# A helical minibinder for an arthropod NADP-retinol dehydrogenase

The starting design was an 86-residue minibinder that laid its second helix across an arthropod NADP-retinol dehydrogenase, with helices 1 and 3 touching on either side. All structures and binding outcomes here are predictions from a computed model of the interface, not measurements.

Target sequence: MCDGKFTKQTDETGKVFIVTGSNTGIGKATVLEIAKRGGTVYMACRDMNRCNEARDEIIKETNNQNIYSRELDLSSFDSIRNFAAGFKREQDKLHVLINNAGVSFCPKSLTKDGIEMQLGVNHVGHFLLTHLLLDVLKETAPSRIVNVSSALHAQGSINVNDLNSEKSYSKAGAYNQSKLANVLFTRELAKRLEGTGVTVNSLHPGVVDTELMRHMGFLQNGFAQVVTSPIRWAFFKTPKSGAQTSLYAALDPDLKDVSGLYFSDCKAKKVSKAAKDDETAKFLWGESEKWTGVGAS

Starting binder: SALSFVLELIKLYLRLDDEEDAEALLFIIQQIAFDALERMADDGDDDSDEYSDLRYIADLLNDVTKNGEFDDVRDAIREMYDRIVR

Backbone model:
């Protein structure tokens, strides 16, 4: 019963989770299910008002008091460092890191650290966060890192000559690059973590009902008519349904030694040819180290 | 079917006047198409006519959105749509 739904009963009491971008959508739905299972969850969010509201709703629904909201702006290295330091002052364990936050289809802009926004938030920010937490993940092992990507990673390429989109920019191209970066990072990190008891997997959640899709349905009656047809449920997921593969990757006991894979619908899936390019993965790793200062020597 | 759903969304795209809304719809269409292609390959349907047509659509959308101006992209997509619906 894992074909698109994670139905296993697990007890997460005593386990500590971080979920980025968890005030809404897939991230919030993921936290809710972990909380129902007794997990201790740090909701890492940019908008603290929405984060606190989501936290309070989850506590009320589950009666699990071990749900914490903490500020994390993945477009700011200072914010990422402050979050990681604060987490380590409060917890000496981290069993699962879910790198769920993302931005999509943005006008061209830069993070506070000068990185194109989609690449900066979706990949480089999570690269830094993961490295800052790697010591506690290793000390906790067995532990897991889950990187949320997209089916659109398959159309991505890493533009080695213009990684930061300084020469040209397309909203979709930058998104696809960032989601390919999630998969490349997963594969390279999994290799580097062999023997540590820390596993790293990526996934795509499916096509989830987003603010953009609701906006299109509200303003464009033709879109609303198409997406309200009976067959729409085959192609769009609710946040709850979209969270299932994240829960599979994070919680399934059968995955405790599985690393470097890409999942959808609670199954391992093939990745694009570009995602298998180890030289590109090493290039991206090196550039990410330069940007973040991780591994500087 | 995934193909007919994608084609209905393309038909809507071709009627949109607002360039920003049209670009957003193309992004949605690409997500649906690639999710469907992945599912079809997983089910062993990657040698079907539906898969072939959907792959053609997905690849064309990726090509034209990289380098094209809005009107040129729309014209290319209209030509593709007319070819498939025929």
């Amino acid at each position: 019963m894992c074909d698109g739904k994670f139905t296993k009963q697990t007890d997460e009491t005593g386990k500590v989770f971080i979920v980025t971008g968890s005030n809404t959508g897939i991230g919030k739905a993921t936290v809710l299910e972990i909380a129902k299972r007794g997990g201790t969850v740090y909701m890492a969010c940019r908008d603290m008002n929405r984060c606190n509201e989501a936290r309070d709703e989850i506590i009320k629904e589950t009666n699990n008091q071990n749900i914490y909201s903490r500020e994390l702006d993945l477009s700011s290295f200072d914010s990422i460092r402050n979050f990681a330091a604060g987490f380590k002052r409060e917890q000496d364990k981290l069993h699962v890191l879910i790198n769920n936050a993302g931005v999509s289809f943005c006008p061209k802009s830069l993070t506070k650290d000068g990185i194109e926004m989609q690449l900066g938030v979706n990949h480089v920010g999570h690269f830094l966060l993961t490295h800052l937490l790697l010591d506690v993940l290793k000390e906790t092992a067995p532990s897991r890192i889950v990187n949320v990507s997209s089916a659109l990673h398959a159309q991505g390429s890493i533009n080695v000559n213009d990684l930061n989109s300084e020469k040209s920019y397309s909203k979709a191209g930058a998104y696809n690059q960032s989601k390919l970066a999630n998969v490349l990072f997963t594969r390279e990190l999994a290799k580097r973590l062999e023997g540590t008891g820390v596993t790293v997997n990526s996934l795509h959640p499916g096509v989830v009902d987003t603010e953009l899709m609701r906006h299109m349905g509200f303003l464009q009656n033709g879109f609303a008519q198409v997406v309200t047809s009976p067959i729409r449920w085959a192609f769009f997921k609710t946040p709850k349904s979209g969270a299932q593969t994240s829960l599979y990757a994070a919680l399934d006991p059968d995955l405790k030694d599985v690393s470097g894979l890409y999942f959808s619908d609670c199954k391992a899936k093939k990745v694009s040819k570009a995602a298998k390019d180890d030289e590109t993965a090493k290039f991206l790793w090196g550039e990410s180290e330069k940007w973040t200062g991780v591994g500087a020597s | 079917s995934a193909l007919s759903f994608v084609l209905e969304l393309i038909k809507l795209y071709l009627r949109l006047d607002d360039e920003e809304d049209a670009e957003a719809l193309l992004f949605i269409i690409q997500q649906i198409a690639f999710d469907a292609l992945e599912r079809m390959a997983d089910d062993g349907d990657d040698d079907s006519d539906e898969y072939s047509d959907l792959r053609y659509i997905a690849d064309l959308l990726n090509d034209v959105t990289k380098n094209g101006e809005f009107d040129d992209v729309r014209d290319a997509i209209r030509e593709m749509y007319d070819r498939i619906v025929r």

Binder helix 1 met a hydrophobic patch around target F235. Helix 2 ran from target F105 and L212, past L152 and V207, to a polar region containing H204, D265 and K269. Helix 3 reached target Q155. Each variant carried two mutations in the parent sequence, the best binder at that point, so neither mutation's effect was isolated.

## Helix 1 and the length of helix 2

With F5M/D42E built into the binder, the target was predicted to find it a looser partner. Binder F5 had rested against target V226, I231, F235 and F236, whereas methionine reached only R232 and F235. Binder E42 kept the salt bridge to target K267 and added one to K269, which perhaps could not repay the lost aromatic packing. The parent stayed.

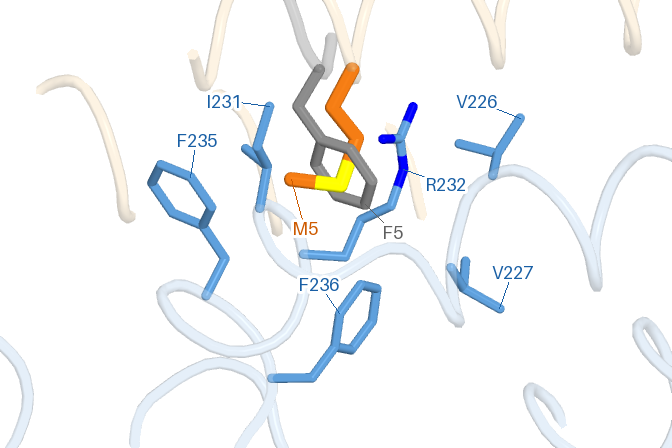
F5M beside target V226, I231, R232, F235 and F236, with the old side chain gray, the new one orange and target residues blue. The close-ups each come from a single predicted structure, whose polar contacts are dashed; the description keeps to bonds found in a majority of the models.

Our model estimated that A24L/K66V boosted binding. Binder A24 had touched target F105 and L212, and leucine extended that contact to M216, plausibly filling more of a greasy surface. Binder position 66, previously without a steady contact, only grazed target S170 and G173 as valine. This variant became the parent.

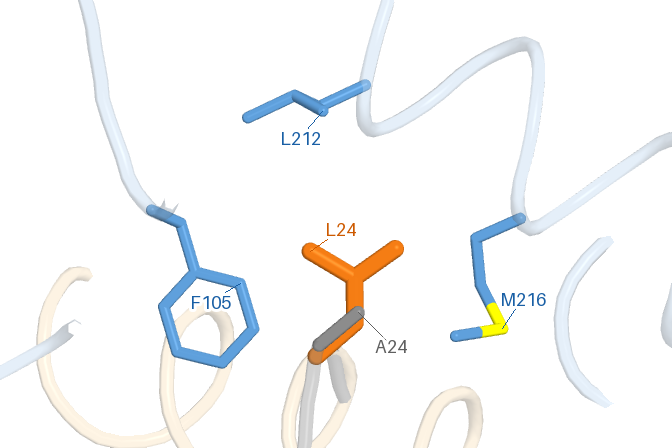
A24L with target F105, L212 and M216.

D21E/F34A made the binder, by prediction, far more potent than its parent. Binder E21 gave up the aspartate's hydrogen bond to target Q220 and merely skimmed M216 to F218. Binder F34 had lain against target L152 and Q155, while alanine sat against A151 and L152. Removing the ring may have let the helices settle: binder N62 gained a hydrogen bond to the backbone of target Q155, and D35 replaced E38 as the partner of target H204. Both mutations were carried forward.

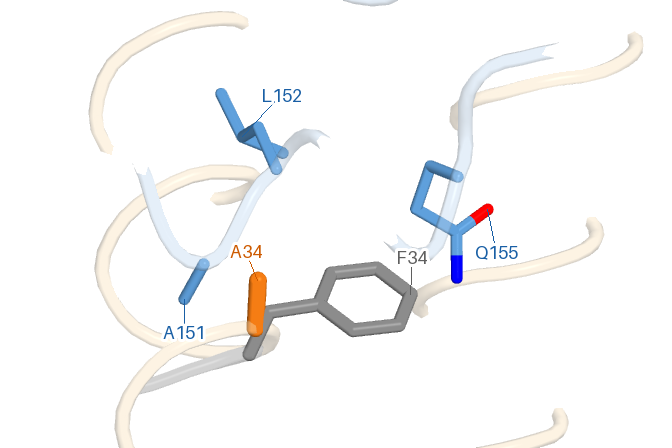
F34A with target A151, L152 and Q155.

## Around target Q155 and the polar region

The modelled grip of the A34T/A58L variant loosened, and it was dropped. Binder T34 hydrogen-bonded to target Q155 but left L152, and L58 pressed against Q155, which alanine had only brushed. Meanwhile binder D35 lost target H204, and E38 lost Y262. Added bulk here may have displaced helix 2 from those polar partners.

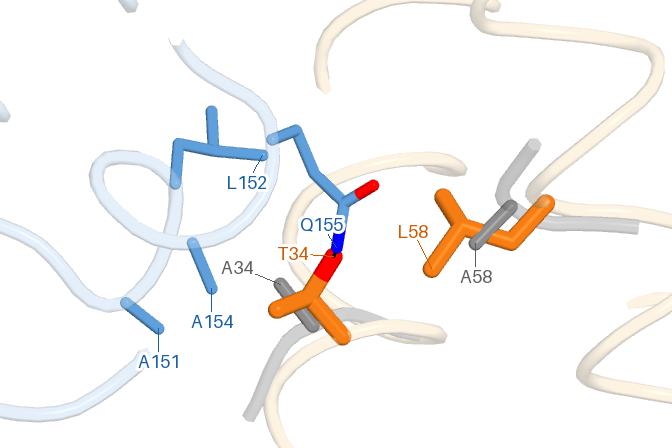
A34T/A58L with target A151, L152 and Q155.

Relative to the parent, R39H/A58N gave a poorer predicted binder. Binder R39 had formed a salt bridge with target D265, despite lying near the like-charged K237; the shorter, mostly neutral histidine hardly reached D265. Binder N58 hydrogen-bonded to target Q155, but N62 lost bonds to Q155 and N176, suggesting an unfavorable trade. Neither mutation was kept.

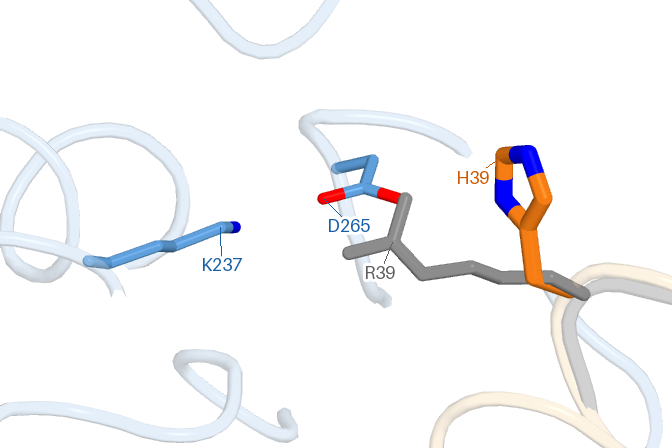
R39H with target K237 and D265.

## The first half of helix 2 and its neighbors

Introducing E21D/F27L sharply decreased predicted affinity, so the parent stood. Binder position 21 stayed marginal with either acid. Binder F27, however, had nestled among target S104, F105, L152, A172 and Y175, and leucine retained only F105. The smaller side chain probably left this pocket underfilled.

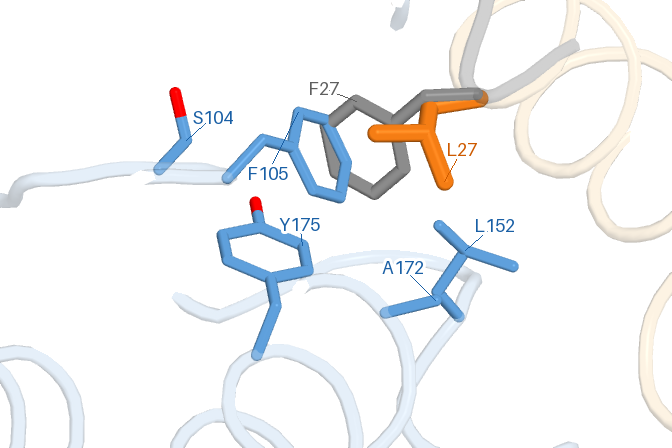
F27L with target S104, F105, L152, A172 and Y175.

With Q30R/T65F, the target was expected to find the binder a much looser partner. Binder R30 leaned on target L152, which glutamine had only grazed, while F27 lost contact with F105, L152 and A172. The arginine may have crowded the neighboring ring. Binder F65 also lost threonine's backbone hydrogen bond to target S170 and found no steady replacement. The variant was discarded.

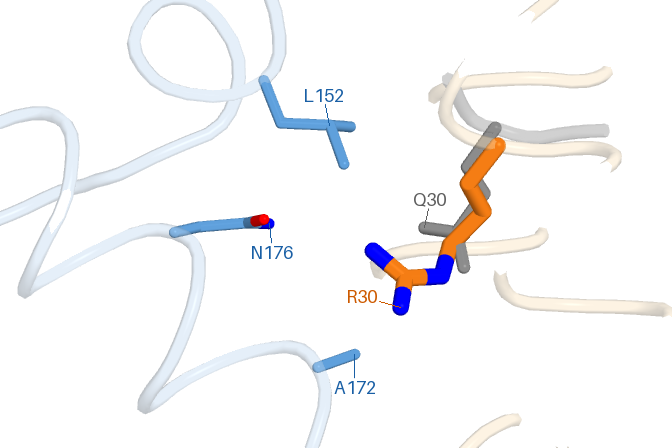
Q30R with target L152, A172 and N176.

The model estimated that E23M/I32M diminished binding, and the pair was set aside. Binder E23 had lain against target F105 and formed a salt bridge with K171; uncharged methionine lost the bridge and most of the packing. Binder M32 kept isoleucine's contacts with target V207 and F236 and added F235, but neighboring Q31 lost V207. The missing charge pair was one plausible cost.

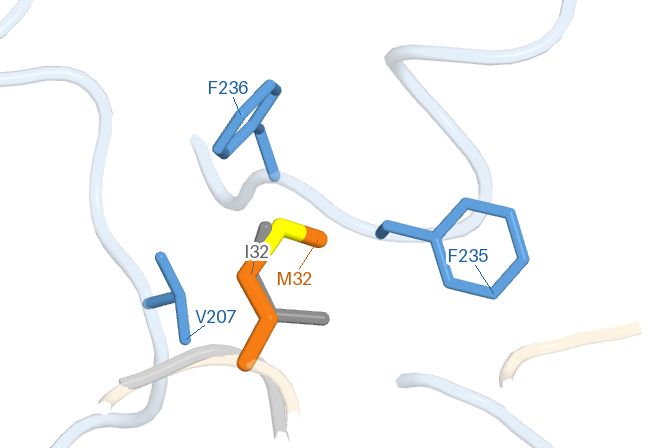
I32M with target V207, F235 and F236.

A2K/F27M rendered the binder far less potent in the model. Binder position 2 touched target F235 as either alanine or lysine. Binder M27, like leucine earlier, held only target F105, suggesting that a flexible hydrophobic chain could not replace a broad, flat ring. The parent was retained.

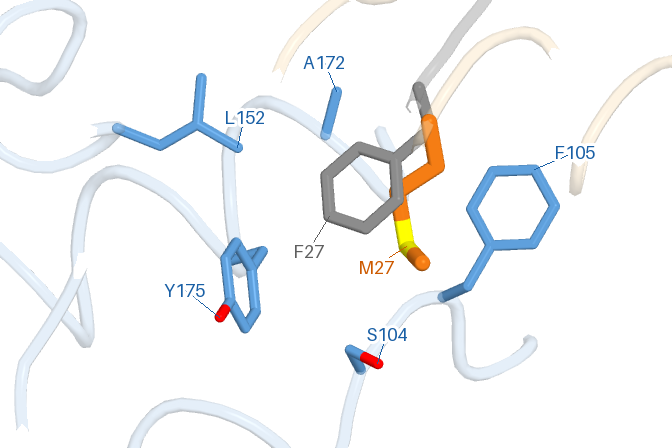
F27M with target S104, F105, L152, A172 and Y175.

## The middle of helix 2 and the face of helix 1

The predicted grip of the L24Q/D35Y variant neither tightened nor loosened appreciably, leaving the parent in place. Binder Q24 kept target F105 and L212 but lost M216. Binder D35 had hydrogen-bonded to target H204 and touched V207; tyrosine instead spread across H204, G206, F235 and K237 and hydrogen-bonded to D265. A gain at one position may have offset a loss at the other, or both may have mattered little.

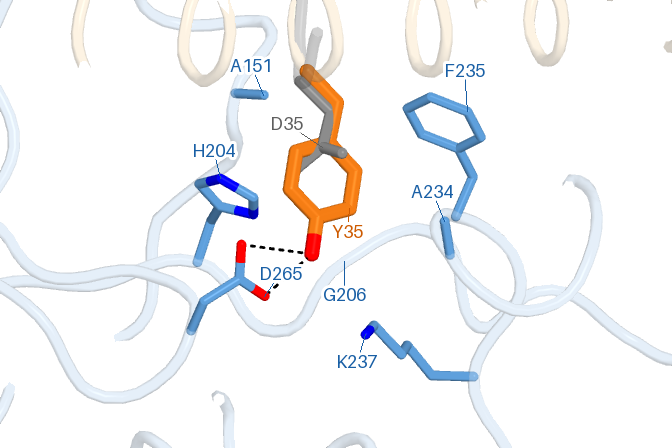
D35Y with target H204, G206, F235, K237 and D265.

Compared with the parent, F5T/F27W made a poorer binder by prediction and was not adopted. Binder W27 preserved all of phenylalanine's pocket contacts, while the small T5 kept target I231 and F235 but lost F236. Binder N62 also lost a hydrogen bond to target Q155. Thinner packing on helix 1 could explain the decline, though a cost from tryptophan could not be excluded.

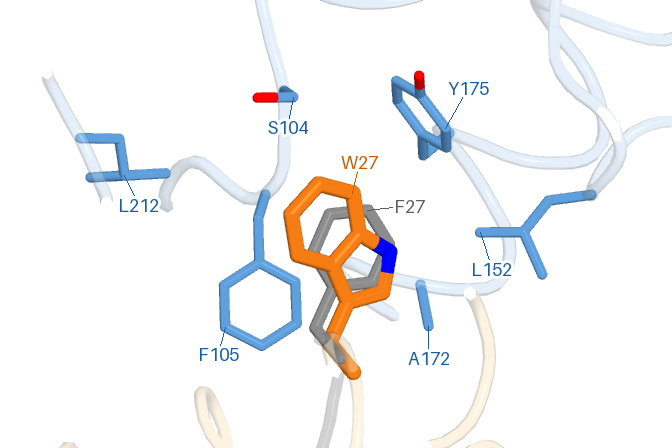
F27W with target S104, F105, L152, A172 and Y175.

Introducing E23R/I32Q greatly decreased the computed affinity. Binder R23 placed a positive charge where glutamate had paired with target K171, and scarcely met F105. Polar Q32 withdrew from target V207 and F236, and binder Q31 and D35 lost V207 too. Both mutations seemed chemically mismatched to their surroundings, and neither was retained.

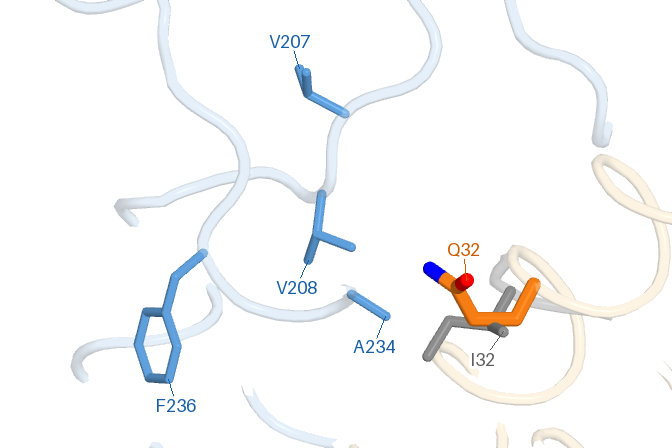
I32Q with target V207, V208 and F236.

## The flanking helices and the ends of helix 2

Given F5E/A58K, the binder was predicted to be a far looser partner, so the parent remained. Binder E5 still touched target I231 and F235 but lost F236, and a carboxylate was probably costly on that hydrophobic patch. Binder K58 lay against target Q155, while N62 lost its hydrogen bonds to that residue, again suggesting crowding.

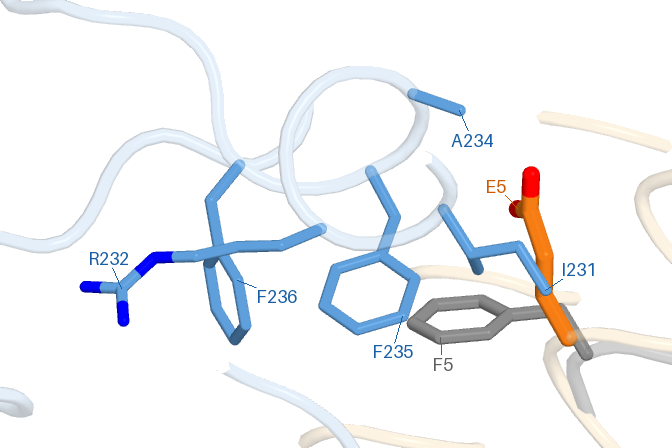
F5E with target I231, F235 and F236.

Our model estimated that L16G/E23V diminished binding severely. Binder L16, in the loop before helix 2, had rested on target F218; glycine nearly abandoned that contact and may have made the loop more flexible. Binder V23 kept target F105 but, like methionine and arginine, could not pair with K171. This variant was also dropped.

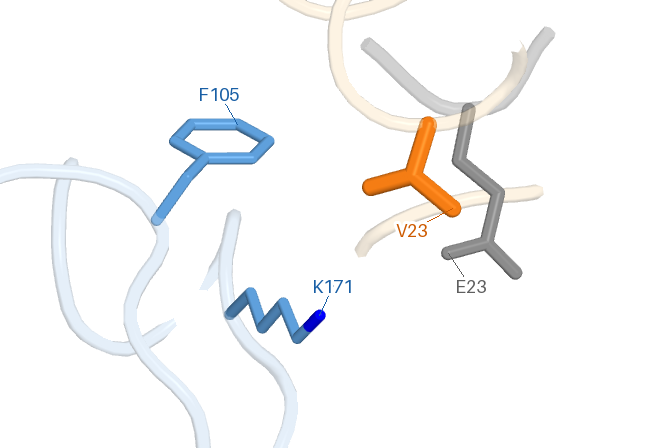
E23V with target F105 and K171.

F27K/E38I left the binder much less potent in the prediction, and the parent was kept. The binder shifted on the target. Its K27 hydrogen-bonded to target S104 and formed a salt bridge with D209, but lost L152, A172 and Y175. Binder I38 touched target A151 and K269 but could not make glutamate's hydrogen bonds to Y262 and S264. Weakening two distant anchors together may have allowed the shift.

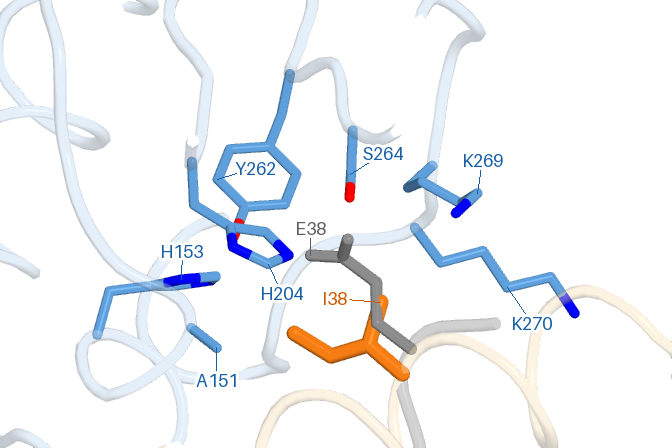
E38I with target A151, Y262, S264 and K269.

## What the target wants from a binder

The best design carried D21E/A24L/F34A/K66V. It had a confidently modelled interface and was predicted to bind far better than the starting design.

Final binder: SALSFVLELIKLYLRLDDEEEAELLLFIIQQIAADALERMADDGDDDSDEYSDLRYIADLLNDVTVNGEFDDVRDAIREMYDRIVR

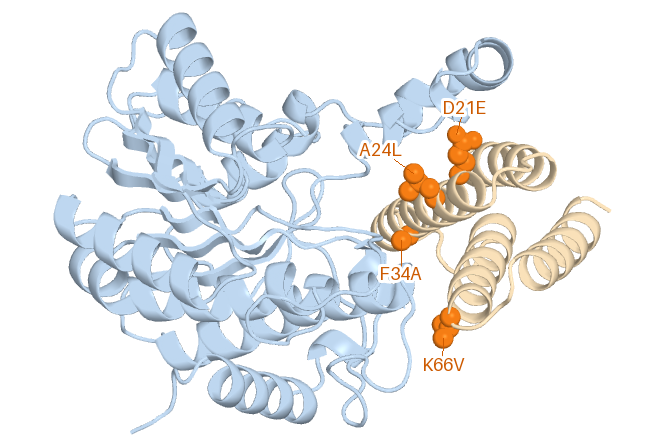
The final complex, with the target pale blue, the binder pale orange and side chains that differ from the start as orange spheres.

The predictions favored a hydrophobic core along binder helix 2: an aromatic ring at 27, in the pocket lined by target F105, L152 and Y175; leucine at 24, reaching target M216; and isoleucine at 32, against target V207 and F236. Binder F5 and L16 extended this packing to target F235 and F218. Near target A151 and Q155, small residues were preferred at binder positions 34 and 58, apparently leaving N62 room to hydrogen-bond.

Around that core, the predictions favored matched polar partners: binder E23 with target K171, E38 with Y262 and S264, and R39 with D265. Binder position 35 appeared more tolerant. Although the pairing of mutations leaves individual effects uncertain, the changes to avoid were non-aromatic residues at binder 5 or 27, a polar residue at 32, loss of the acid at 23, and added bulk at 30 or 58.